# Fitting a nanobody to the helices of YheA

The chemical problem on the UPF0342 protein YheA is a largely helical surface where glutamines and charged residues sit among nonpolar side chains. A binder has to cover the greasy parts without burying polar groups that then find no partner.

The target sequence is: MAVNFYDVAYDLENALRGSEEFTRLKNLYDEVNADESAKRMFENFRDVQLRLQQKQMAGEEITQEEVTQAQKTVALVQQHEKISQLMEAEQRMSMLIGELNKIIMKPLEELYGSVEG

The starting nanobody (VHH) is: QVQLVESGGGLVQPGRSLRLSCAASGYTIVLSYLAWYRQAPGKQRELVASINPFGRTEYADSVKGRFTISRDNGKNTVYLQMNSLKPEDTAVYYCNVDFGAYWGQGTQVTVSS

Residues are numbered sequentially along each chain, not by an antibody scheme. All structures and binding effects here are computed, not measured at the bench. Each candidate carries one or two swaps in the binder and is compared with the parent sequence, the best design up to that point. The starting nanobody has no dependable placement on the target.

## The binder's three loops

Y59M, in CDR2, likely makes the binder neither tighter nor looser than the parent sequence. A flexible thioether replaces an aromatic ring, but neither version docks convincingly, so there are no contacts to compare. Tyr59 stays.

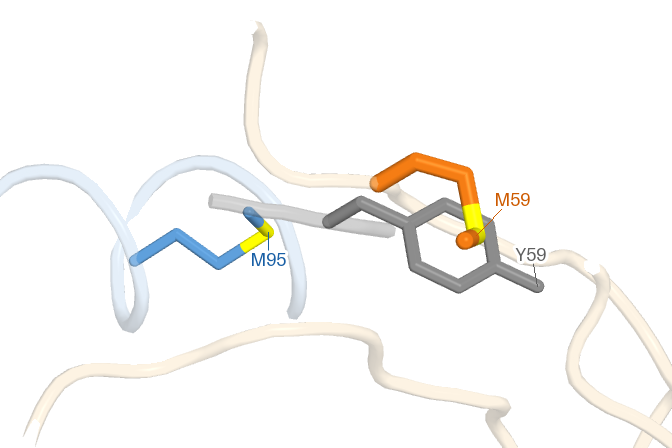
Y59M near target Met95, with the old side chain in gray, the new one in orange and the target's residues in blue. Here and below, any dashes link polar atoms that lie close in one sampled model; some don't hold up in repeat predictions, and the text doesn't count them.

According to the structural model, T28W in CDR1 together with F99L in CDR3 decreases binding. One loop gains a bulky indole while the other loses a ring. With the placement still uncertain, we cannot tell which matters, and both are dropped.

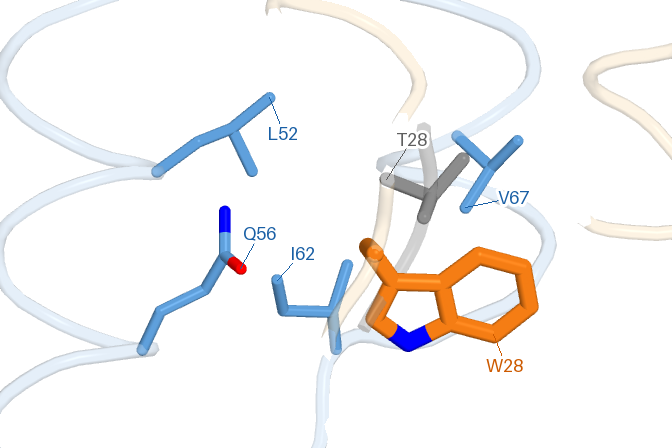
T28W with target Leu52, Gln56, Ile62 and Val67.

The candidate with I51P in CDR2 and F99L is predicted to underperform the parent sequence. Proline removes a backbone NH and could distort the base of CDR2. F99L is common to this candidate and the previous one, though, and no reliable contacts separate the explanations.

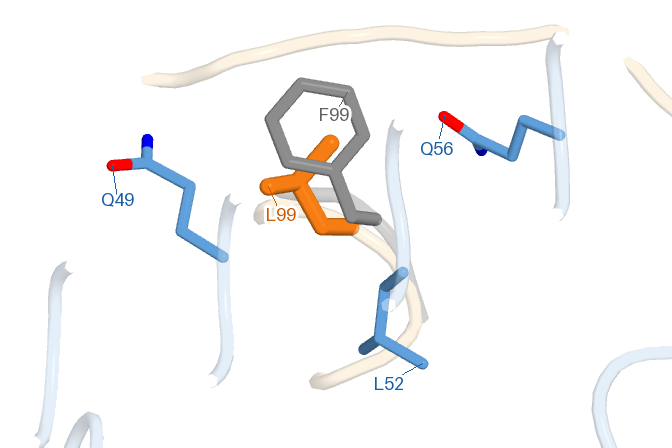
F99L with target Gln49, Leu52 and Gln56, the old binder laid onto the new pose.

For Y102S in CDR3, the predicted binding is essentially unchanged. Trading the whole ring for a small hydroxyl leaves the pose unresolved, which suggests that this parent gets little from its Tyr102. The swap is not kept.

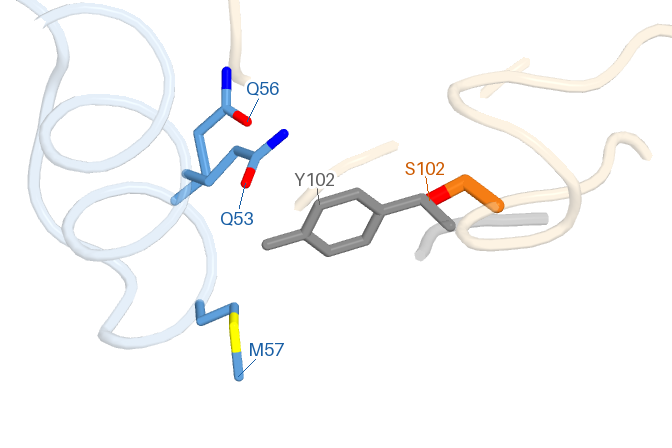
Y102S with target Gln53, Gln56 and Met57.

With Y27H in CDR1 and I51V in CDR2, affinity will probably decrease. Both side chains shrink, and histidine is also more polar. No trustworthy interface is available to explain the loss, and the parent stands.

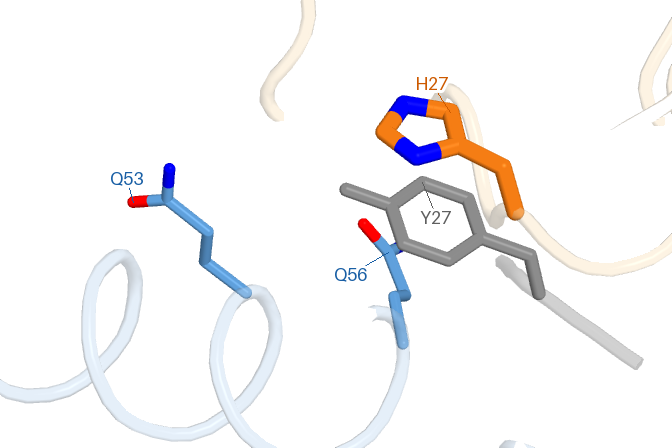
Y27H with target Gln53 and Gln56.

Y33M in CDR1 with Y102R in CDR3 likely leaves the binder about as tight as the parent sequence. Here there are contacts to read: binder Met33 lies against target Gln91, and Arg102 grazes target Gln56 and Met57. They bring no predicted advantage, so neither swap is carried forward.

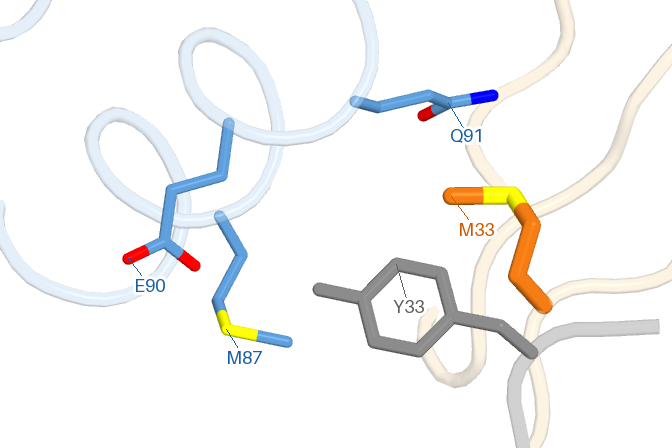
Y33M with target Met87, Glu90 and Gln91.

In the structural model, Y33R with S50L in CDR2 decreases binding. The pair adds a long cation and replaces a small hydrogen-bonding residue with a branched hydrocarbon. Either could be the liability, since the docking is too uncertain to say.

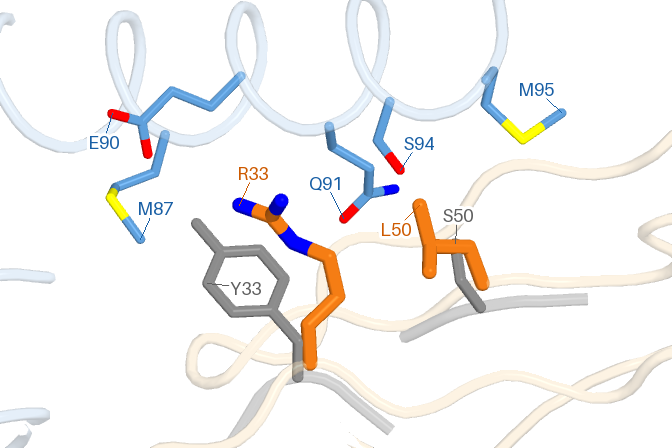
Y33R and S50L with target Met87, Glu90, Gln91, Ser94 and Met95.

A binder with V30M in CDR1 and D98R in CDR3 is expected to fall short of the parent sequence. One swap lengthens a nonpolar side chain and the other reverses a charge. Neither residue has a credible partner on the target, so the cause remains open.

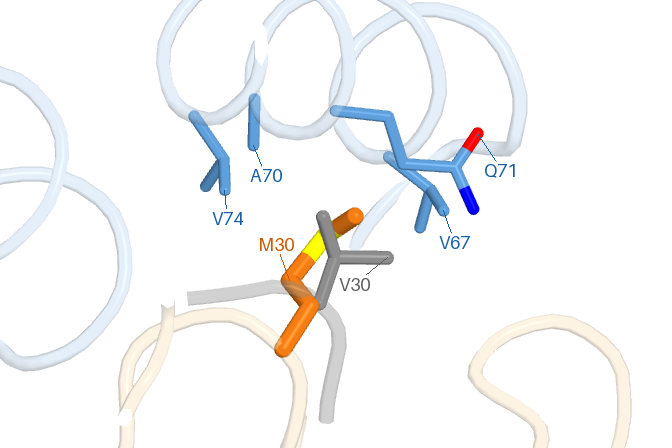
V30M with target Val67, Ala70, Gln71 and Val74.

## CDR2 and its neighbouring loops

For F54N in CDR2, the prediction is weakened binding. This swap comes alone, so the loss belongs to exchanging a phenyl ring for a small polar amide. We might infer that the position needs nonpolar surface, although no settled pose yet supports that. Phe54 stays.

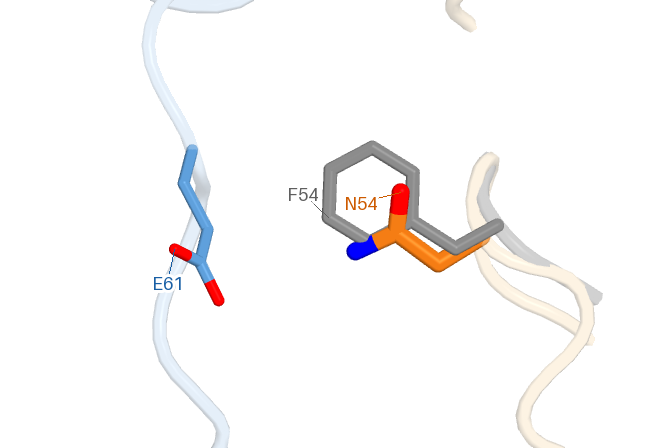
F54N with target Glu61, the old binder laid onto the new pose.

With D98K in CDR3, affinity will probably drop. Lysine on its own now echoes the paired arginine swap, which suggests that binder position 98 tolerates a positive charge poorly. Whether the trouble lies within the loop or against the target is unclear.

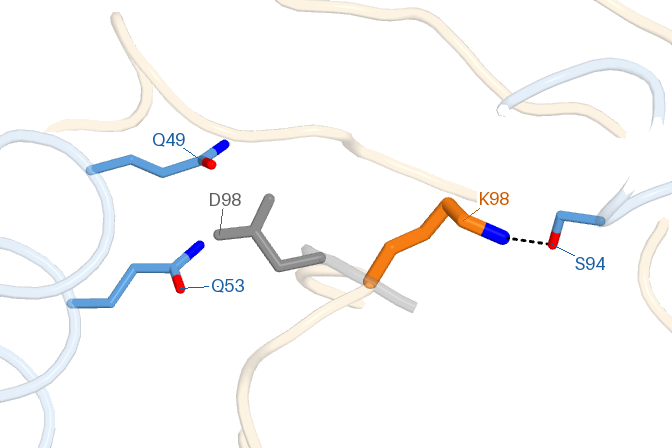
D98K with target Gln49, Gln53 and Ser94.

Y27F with L31D, both in CDR1, likely makes a looser binder than the parent sequence. The first only removes a hydroxyl, while the second turns a hydrocarbon into a carboxylate. Chemistry makes L31D the likelier cause, but there is no reliable pose or single swap to confirm it.

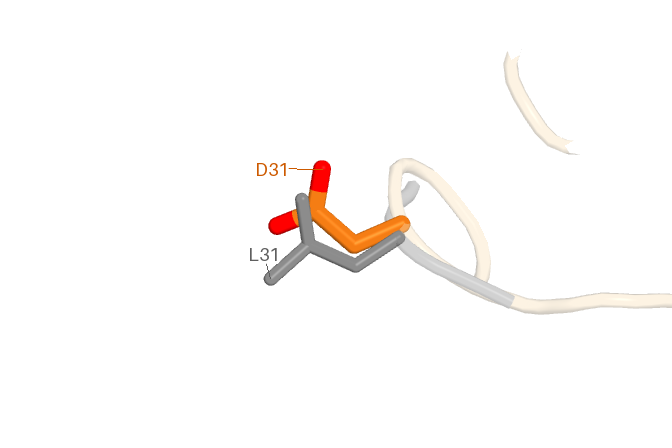
L31D, with the old binder laid onto the new pose and no target residue close enough to draw.

According to the model, L31F in CDR1 with E58K in CDR2 leaves binding about where it was. Binder position 31 stays nonpolar and position 58 reverses its charge. Both may be harmless or they may cancel. The placement remains ambiguous and the parent is retained.

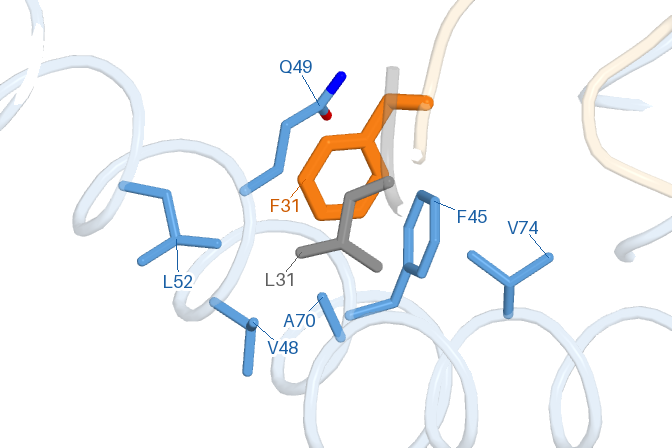
L31F with target Phe45, Val48, Gln49, Leu52, Ala70 and Val74.

The candidate with S32T in CDR1 and S50R in CDR2 is computed to bind less well than the parent sequence. Again a large replacement for binder Ser50 accompanies a loss. Crowding is plausible, but each replacement had a companion swap and neither yields dependable contacts.

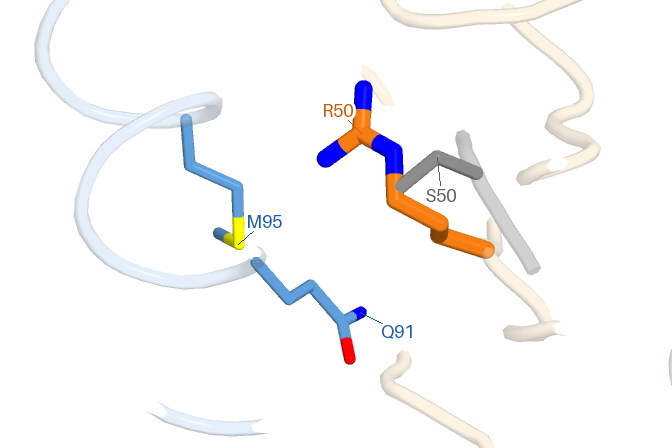
S50R with target Gln91 and Met95.

For Y102F in CDR3, the binding prediction is about the same as the parent's. Binder Phe102 rests against target Met57, a reasonable pairing of ring and thioether. Yet serine, arginine and phenylalanine have all appeared here without a clear effect, so the position seems permissive. Tyrosine remains.

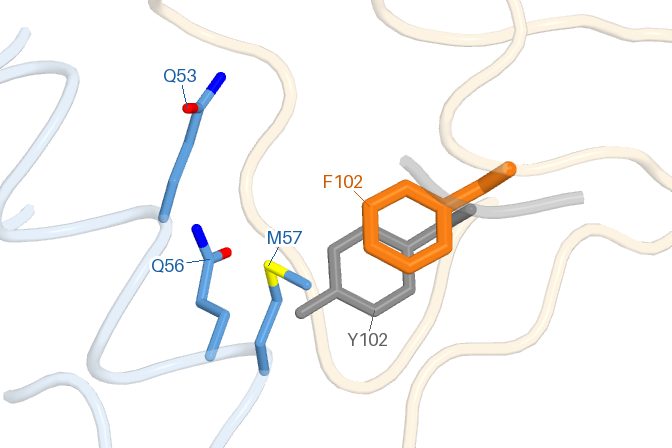
Y102F with target Gln53, Gln56 and Met57.

## CDR2 and the target's helices

With E58I in CDR2, predicted affinity rises sharply. Where the glutamate version had no settled placement, binder Ile58 packs against target Gln91, Arg92 and Met95. These residues are spaced to share one face of a helix, and even the polar ones offer methylene groups along their stems.

Isoleucine can probably cover that surface without the cost of stripping water from a charge. This would also fit the lack of gain with lysine, though that came paired with L31F. Having an arginine nearby evidently need not call for an acid. The E58I candidate becomes the parent sequence.

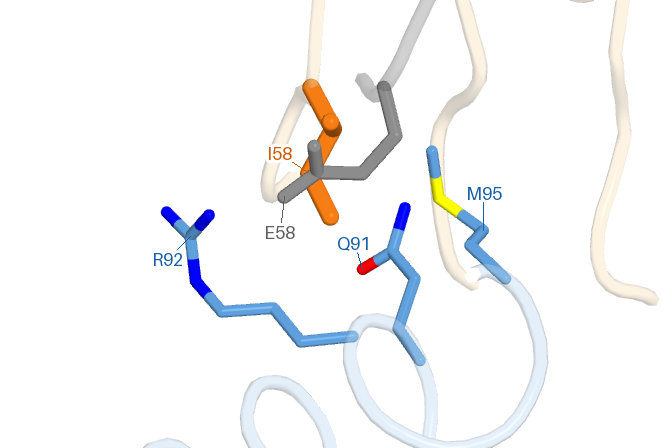
E58I with target Gln91, Arg92 and Met95.

F54L with R56N, both in CDR2, likely makes the binder tighter than its new parent. Binder Phe54 sat against target Phe45, Val74, Val77, Gln78, Ile83, Ser84 and Met87. Leucine keeps all of these except Ile83, and its backbone gains a hydrogen bond to target Gln78. The patch is mostly nonpolar, which fits the earlier loss with asparagine at position 54.

Binder Arg56 formed a salt bridge with target Glu88. Asn56 instead packs against that glutamate and hydrogen-bonds to target Ser84, while keeping its own backbone bond to target Gln91. Elsewhere, binder Tyr33 loses contact with target Met87. Smaller side chains may let the loop sit more snugly, and an exposed salt bridge is often worth little, but the gain cannot be divided between the swaps. Both are carried forward.

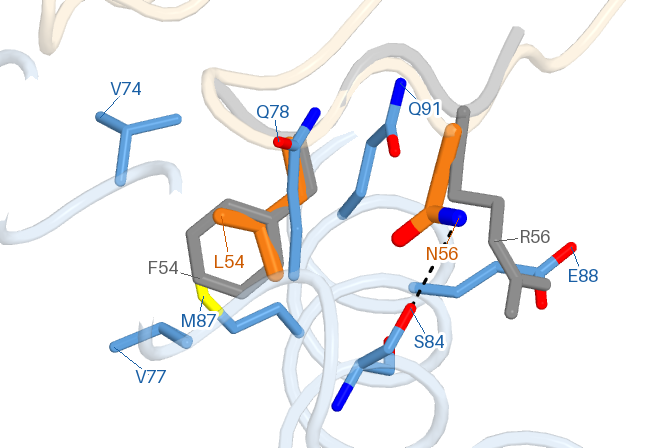
F54L and R56N with target Val74, Val77, Gln78, Ser84, Met87, Glu88 and Gln91.

According to the structural model, I51L with L54Y, both in CDR2, greatly decreases binding. Binder position 51 only brushes target Gln91 with either side chain. Tyr54 retains target Phe45, Val77 and Met87 and the backbone bond to Gln78, but no longer packs against Val74, Gln78 or Ser84.

The changes reach further. Binder Pro53 leaves target Met87, and framework Gln44 loses its hydrogen bonds to target Glu109 and the backbone of Lys102, while binder Val30 picks up target Val67. Since phenylalanine was accommodated at position 54, tyrosine's added hydroxyl may be shifting the whole nanobody. I51L could also reshape the loop, so the cause is not isolated. The parent keeps Ile51 and Leu54.

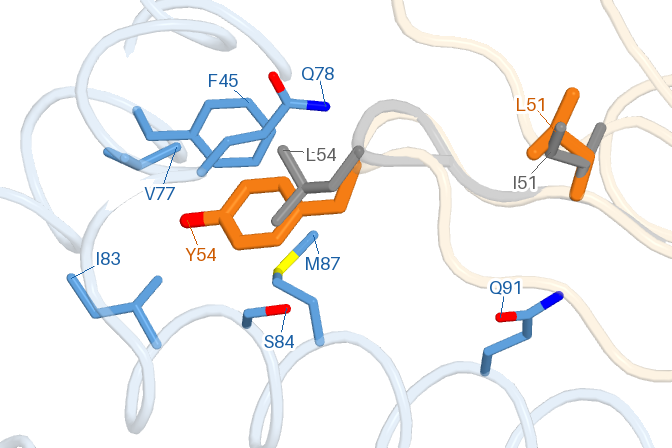
L54Y and I51L with target Phe45, Val77, Gln78, Ile83, Ser84, Met87 and Gln91.

## CDR1 and the target's loop at Ile62

The candidate with T28D and Y33E, both in CDR1, is predicted to outbind the parent sequence. Binder Asp28 keeps the backbone hydrogen bond that threonine made to target Gln56 and adds contact with target Ile62. Glu33 only skims target Gln91, against which the tyrosine had packed.

Around them, binder Asn56 gains a hydrogen bond to the backbone of target Ser84, and binder Tyr102 meets target Met57. Binder Val30, Pro53 and Leu54 lose target Gln71, Met87 and Phe45, respectively. Neither new acid forms a salt bridge, so a small reseating may be responsible, but these mixed changes do not clearly explain the gain. The pair enters the parent sequence.

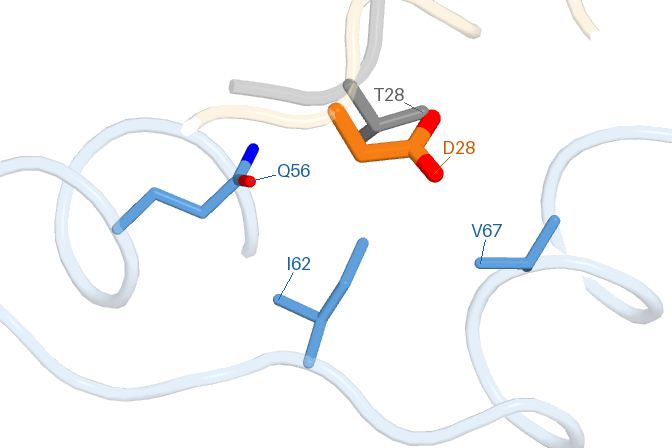
T28D with target Gln56, Ile62 and Val67.

For D28N in CDR1 with P53A in CDR2, predicted binding is effectively unchanged. Binder Asn28 reproduces the aspartate's contacts with target Gln56 and Ile62. Pro53 packed against target Phe45, whereas alanine makes only glancing contact with Phe45 and Val74. Unless the swaps offset each other, neither the charge at position 28 nor the proline ring seems essential. The parent is kept.

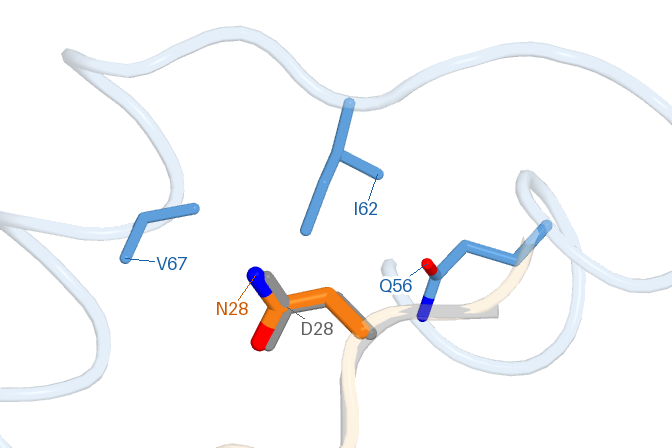
D28N with target Gln56, Ile62 and Val67.

## The assembled interface

The best design overall carries T28D, Y33E, F54L, R56N and E58I. It is predicted to bind far better than the starting nanobody, with a well-defined modelled interface.

Its sequence is: QVQLVESGGGLVQPGRSLRLSCAASGYDIVLSELAWYRQAPGKQRELVASINPLGNTIYADSVKGRFTISRDNGKNTVYLQMNSLKPEDTAVYYCNVDFGAYWGQGTQVTVSS

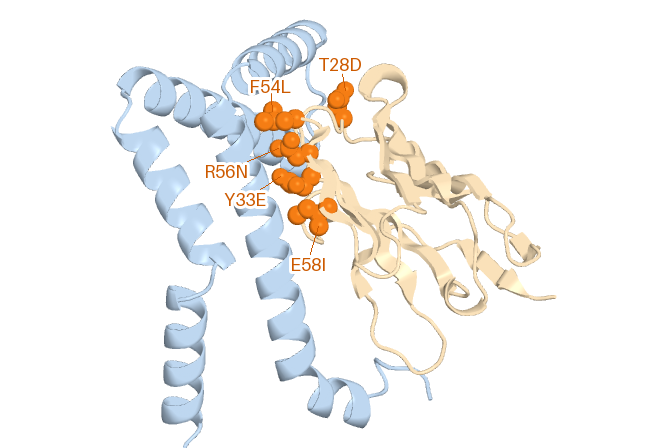
The whole final complex, with the target in pale blue, the binder in pale orange and the side chains that differ from the start as orange spheres.

## What this target wants from a binder

The predictions favor an interface built around CDR2. The clearest preference is a branched nonpolar side chain at binder position 58, lying across target Gln91, Arg92 and Met95. Position 54 also appears to need a nonpolar residue, with leucine fitting the patch around target Val74, Val77 and Met87. Between these anchors, small polar residues suit the modelled surface: binder Ser50 and Asn52 hydrogen-bond to target Gln91, and Asn56 to target Ser84.

CDR1 extends the footprint. Binder Leu31 supplies nonpolar packing against target Phe45, Val48 and Ala70, and Val30 also meets Ala70. Binder Tyr27 and the backbone of position 28 engage target Gln56, with aspartate or asparagine at 28 reaching Ile62. The framework contributes too, through Leu47 on target Met95, Gln44 at target Lys102, Lys106 and Glu109, and the backbone of Arg45 at Lys102. Binder position 102 seems tolerant.

The predictions disfavor asparagine at binder position 54 and lysine at 98, each tested alone. On the weaker evidence of paired swaps, they also argue against tyrosine at 54, bulky residues at 50, an acid at 31, arginine at 98, and replacing Ile51 or Phe99. Overall, they favor well-fitted nonpolar side chains bordered by short hydrogen-bonding ones, with no evident need for a salt bridge.